# Minibinder changes against a Marinimicrobium putative ABC-type ATPase

The target is a putative ABC-type ATPase from Marinimicrobium, possibly a single domain of it.

Target sequence: MTTSLSDSTPRPTVILLVGGNGAGKSTFYQKYLAHRQIPFLNADVLARELWPDDPEVHSYEAMRLVERSRHLALAQKRSFCFETVFSHPSKLDFIREAKRAGYAVEIYAIHLVSPELNRMRIEQRVHEGGHSVPAEKIAPRIERSLQQLVNVIPIVDQTLLIDNSYADNPFRVQARFRSDVLIDSHMASESWVKSVIETVRYNRRSRS

Starting binder: MSRRELLERVRRFIARLKRERGDNWYAALREVARIIRKELASSPGLSREEKDELILEVMEIFFDVFSE

All complexes described here are computed models, and every binding outcome is a prediction rather than a measurement.

## Binder helices 2 and 3

Y26W+L29S+A33L is predicted to be neutral, so the starting binder remains the parent. The mutant docks differently, with position 26 leaving target P39 and L41 for Y29 and Q30. In helix 2, S29 loses target L46 while L33 reaches V45, L46 and E49, so the larger leucine may make up for the smaller serine.

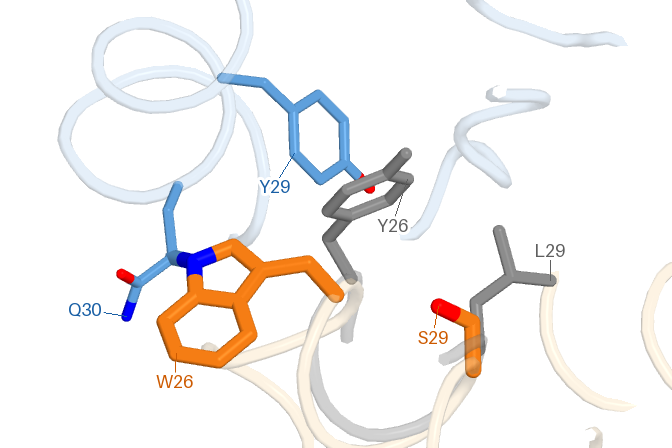
Y26W and L29S near target Y29 and Q30, with the old binder laid onto the new pose (old side chains gray, new ones orange, target residues blue). Only one of the repeated predictions is pictured each time, with dashes for its possible hydrogen bonds; the text counts only contacts that most of the models share.

D23L+I55F+E60K+F63N is predicted to be strongly deleterious and yields no reliable complex. In the parent, D23 and E60 form salt bridges with target R78 and R68, and F63 lies against R68, S69 and L72. Removing both acids and shrinking the ring plausibly costs charge pairing and packing together.

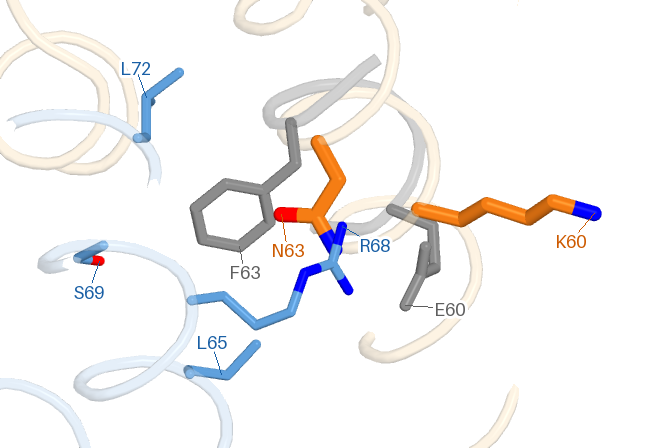
F63N and E60K overlaid on the parent's pose, near target L65, R68, S69 and L72.

For L29A+R34W+D52Y+S67Q, the predicted effect is strongly deleterious, with no dependable pose. The parent's L29 touches target L46, and its D52 hydrogen-bonds to W51 beside H58, where a bulky tyrosine may not fit.

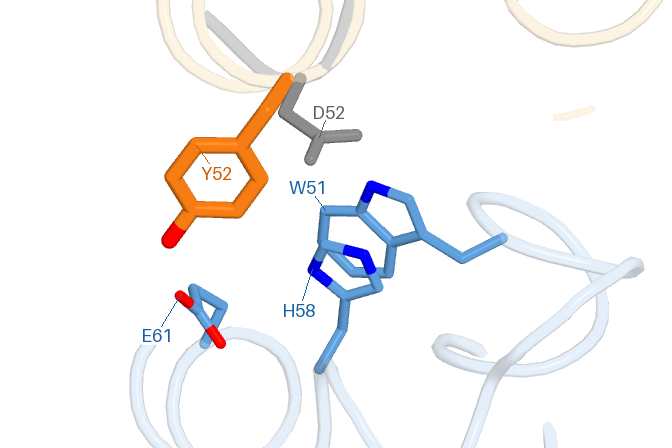
D52Y overlaid on the parent's pose, near target W51, H58 and E61.

R34H+R48Q+M59R is predicted to be highly deleterious, and its placement is uncertain. The parent's R34 and R48 make little contact, whereas M59 rests against target L50 and L65. A charge among these leucines is the likeliest cause.

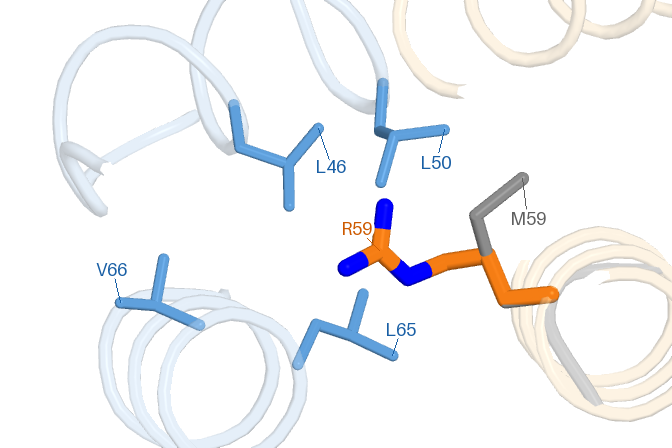
M59R overlaid on the parent's pose, near target L46, L50, L65 and V66.

## The surfaces around target L41 and W51

Y26F+R48K+I55T+L56F is predicted to be strongly beneficial and becomes the parent. F26 keeps target P39 and L41 but lacks the tyrosine's hydrogen bond to the N42 backbone. In helix 3, K48 turns a glancing contact with target D54 into a salt bridge, and T55 retains L50 and W51. F56 covers target W51 and E61, as the leucine did, and extends to R64 and L65. The broader packing and new ion pair may outweigh the lost salt bridges from binder D23 and R30, although no change is tested alone.

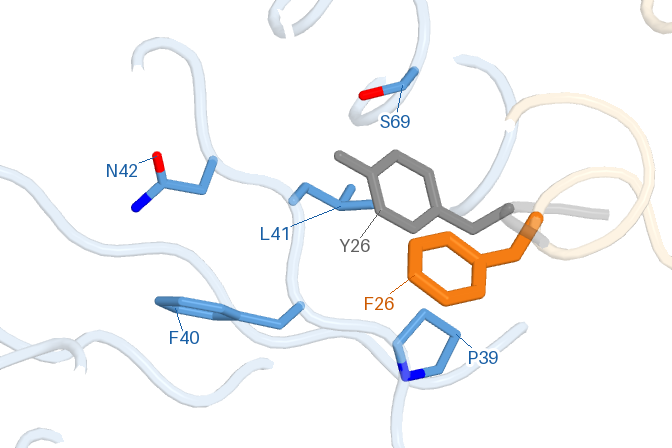
Y26F near target P39, F40, L41, N42 and S69.

A33K+T55Y+F56W+F63E is predicted to be strongly deleterious, leaving no credible pose. Larger rings at adjacent binder positions 55 and 56 may crowd target W51, while E63 puts a charge where phenylalanine met target L65 and L72.

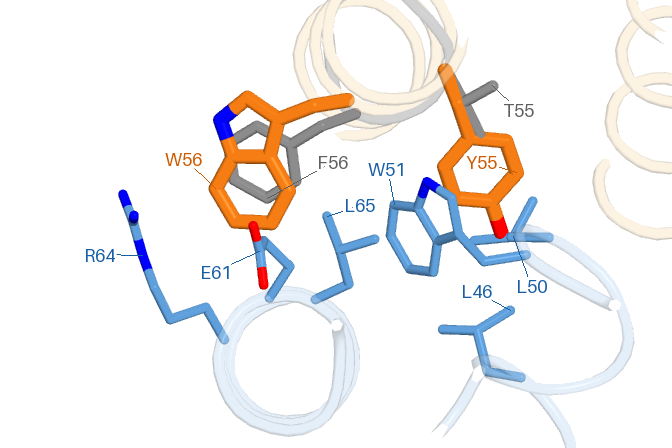
F56W and T55Y overlaid on the parent's pose, near target L50, W51, E61 and L65.

The predicted effect of F26V+F63L+S67A is neutral, and the changes are not kept. V26 still touches target P39 and L41 and adds R78, L63 retains only R68, and A67 settles against L72. A restored salt bridge between binder R30 and target E49 may offset the reduced packing. Neither aromatic ring appears indispensable.

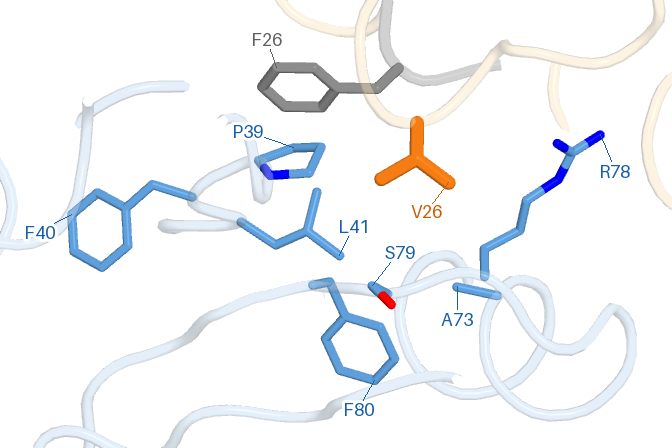
F26V near target P39, L41, A73, R78 and F80.

## Binder position 26 and the acids of helix 3

N24R+I36E+D52E+E60K is predicted to be severely deleterious, with no trustworthy complex. The parent's D52 hydrogen-bonds to target H58, and its E60 pairs with R64. Lengthening the former may spoil its geometry, and reversing the latter's charge probably brings repulsion.

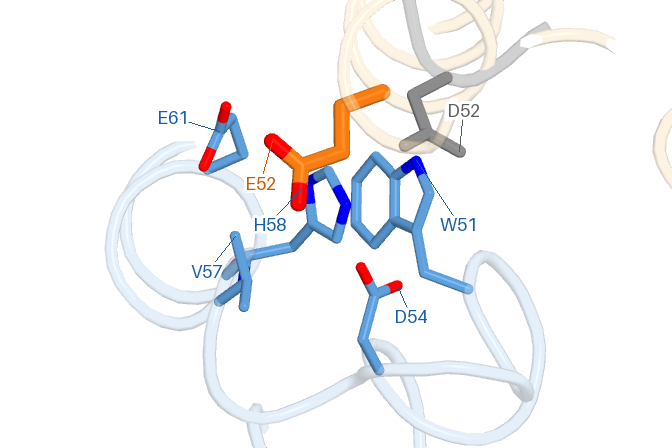
D52E overlaid on the parent's pose, near target W51, D54 and H58.

F26M+E60V+D64W is predicted to be strongly deleterious. The binder adopts another pose, with M26 moving from target P39 and L41 to V45, V60 on L72, and W64 on Q76 and R78. The salt bridges to target R64 and R68 disappear, suggesting that they help position helix 3.

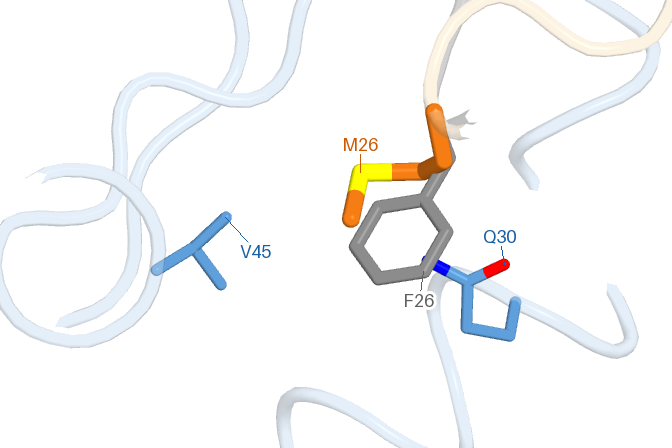
F26M near target Q30 and V45, with the old binder laid onto the new pose.

For F26W+K48D+T55N+D64Y, the prediction is strongly deleterious. The pose shifts, and although W26 adds target L46 to its contacts, D48, N55 and Y64 all disengage. The loss of salt bridges to target D54 and R68, and of packing on L50 and W51, probably outweighs that addition.

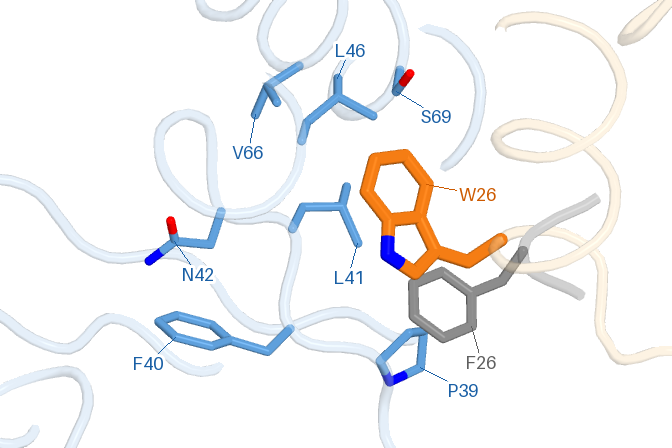
F26W near target P39, L41, L46 and S69.

F26N+E60P+F66G is predicted to be highly deleterious and cannot be placed with confidence. Asparagine is a poor match for nonpolar target P39 and L41, proline removes an acid, and both proline and glycine may destabilize helix 3.

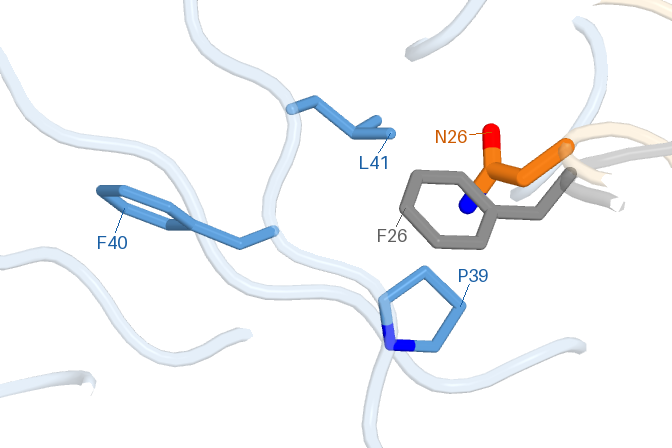
F26N overlaid on the parent's pose, near target P39, F40 and L41.

D23E+E60L+F63M is predicted to be strongly deleterious. L60 touches target R68 but cannot replace the salt bridge to R64. M63 keeps target S69 and trades L65, R68 and L72 for L41, which binder W25 loses. E23 only grazes target Q37, away from the parent's light contacts with Q76 and R78.

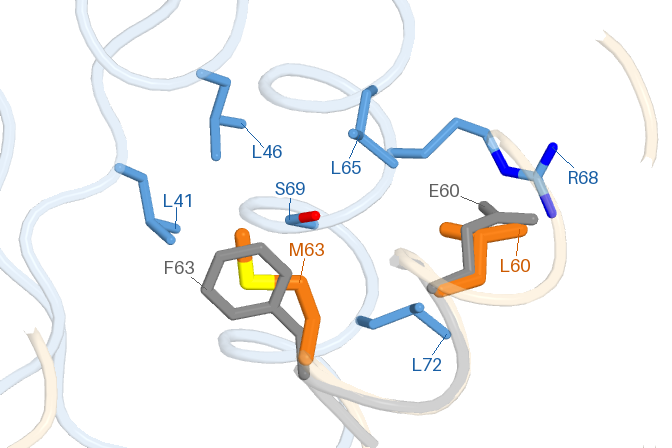
F63M and E60L near target L65, R68, S69 and L72, with the old binder laid onto the new pose.

The combination F26V+D52N+E60K+D64I is predicted to be severely deleterious, without a reliable pose. Since V26 was tolerated earlier, the likelier cause is the removal of the acids facing target H58, R64 and R68.

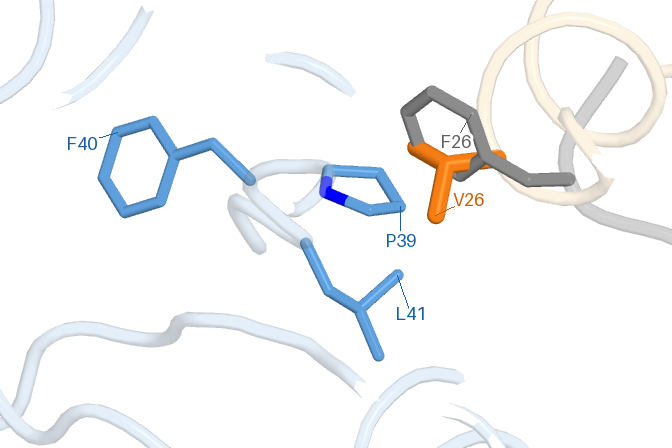
F26V near target P39, F40 and L41.

## The surfaces around target E49 and S69

W25F+D52E+M59N+D64N is predicted to be strongly deleterious. F25 keeps target S69, L72 and A73 and adds R78, but loses L41 and the hydrogen bond to Q76. E52 and N64 make no lasting contact, N59 loses target L50, and binder F56 leaves W51 and E61. This points to a loosened helix 3.

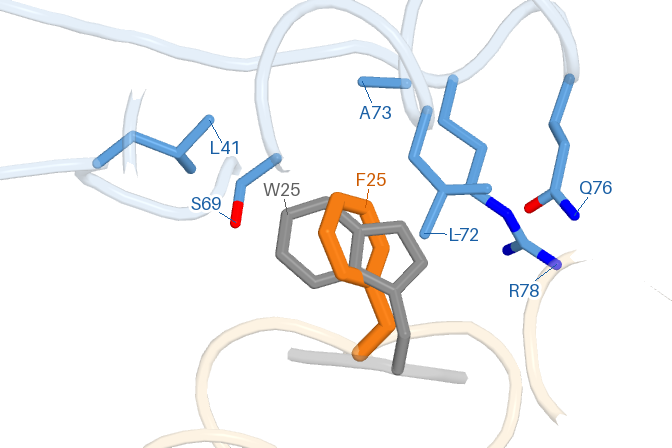
W25F near target L41, S69, L72, A73, Q76 and R78.

A strongly deleterious effect is predicted for D23N+F26M+A33G+F63M. The binder docks differently, with N23 hydrogen-bonded to target Q37, M26 on V45, and M63 on L41 instead of the helix carrying S69. G33 only brushes target E49 and L50, and glycine may weaken helix 2.

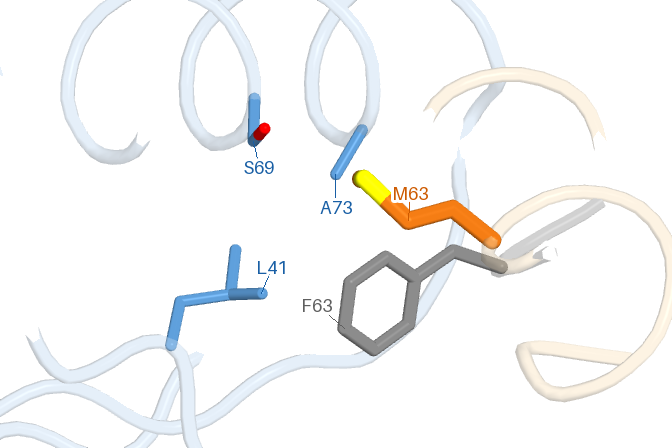
F63M near target L41, S69 and A73, with the old binder laid onto the new pose.

L29A+R34V+R37K is predicted to be neutral, and the parent is retained. A29 and V34 give up marginal contacts with target L46 and E49. K37 keeps the hydrogen bond to the target E49 backbone but loses the salt bridge and the contact with P52. These lost interactions seem to contribute little.

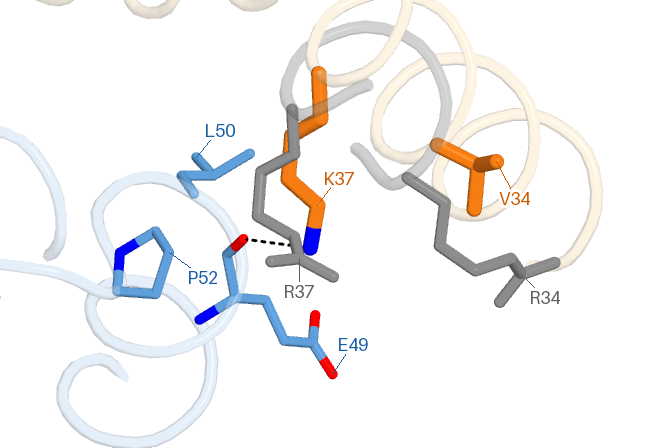
R37K and R34V near target E49, L50 and P52.

F26Y+I36P+F63M+S67T is predicted to be highly deleterious. Y26 keeps its packing and adds a hydrogen bond to the target F40 backbone, while M63 loses L65 and L72. P36 and T67 remain peripheral. These modest differences do not fully explain the result, and proline may be distorting helix 2.

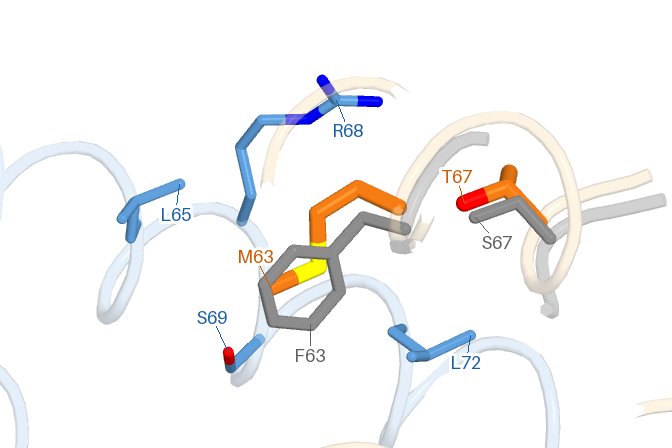
F63M and S67T near target L65, R68, S69 and L72.

W25I+A33K+F63H is predicted to be beneficial and is carried forward. I25 gives up target L41 but keeps S69, L72 and A73, with a backbone hydrogen bond to Q76. Neighboring binder F26 gains target A73 and R78, perhaps using space freed by the tryptophan, and D23 regains its salt bridge to R78. K33 adds a salt bridge to target E49, which alanine only touched. H63 preserves ring packing on target L65, R68 and L72 while hydrogen-bonding to S69 and the L65 backbone, which phenylalanine cannot do. The gain cannot be assigned to any single change.

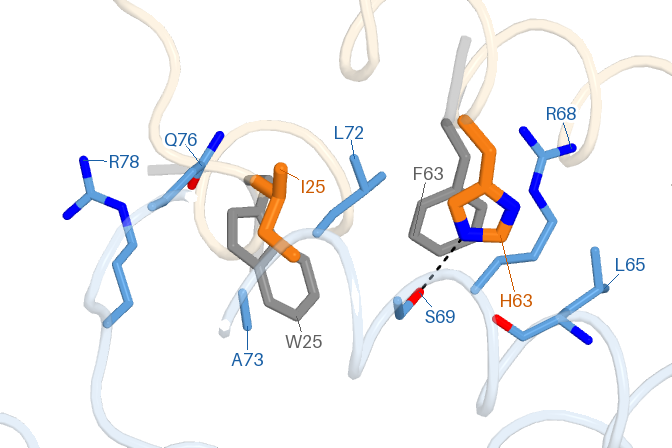
W25I and F63H near target L65, R68, S69, L72, A73, Q76 and R78.

## What the predictions favor

The best design is W25I+Y26F+A33K+R48K+I55T+L56F+F63H. Its modeled interface is confident, and it is predicted to bind far better than the starting binder.

Final binder: MSRRELLERVRRFIARLKRERGDNIFAALREVKRIIRKELASSPGLSKEEKDELTFEVMEIFHDVFSE

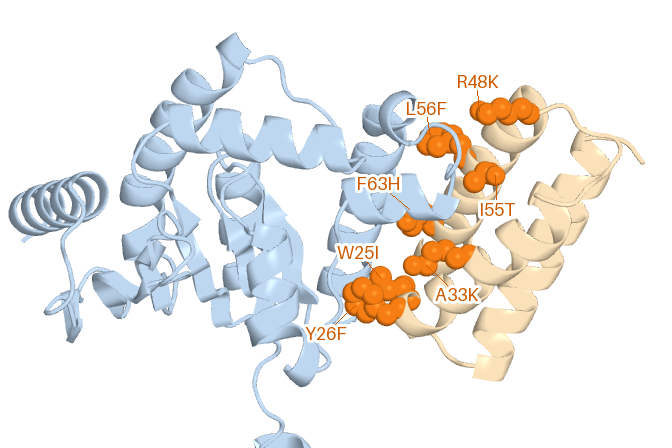
The whole final complex, with the target pale blue, the binder pale orange and side chains that differ from the start as orange spheres.

The predictions favor nonpolar side chains at binder positions 25 and 26, against target L72, A73, P39 and L41. In helix 3, they favor compact T55, aromatic F56 and hydrophobic M59 over target L50, W51 and L65. At binder position 63, histidine supplies both packing and hydrogen bonds near target S69. Leucine is tolerated there, whereas every mutant with methionine fares poorly.

Complementary polar residues surround this packing: binder D23 faces target R78, E60 and D64 face R68, K33 faces E49, K48 faces D54, and the short D52 meets H58. Binder positions 29, 34 and 37 appear more permissive.

Because the changes come in groups, the cautions are inferences. The predictions disfavor replacing the binder's acids at 23, 52, 60 or 64, placing polar residues at 59, enlarging 55 and 56 together, and introducing proline or glycine into the binding helices.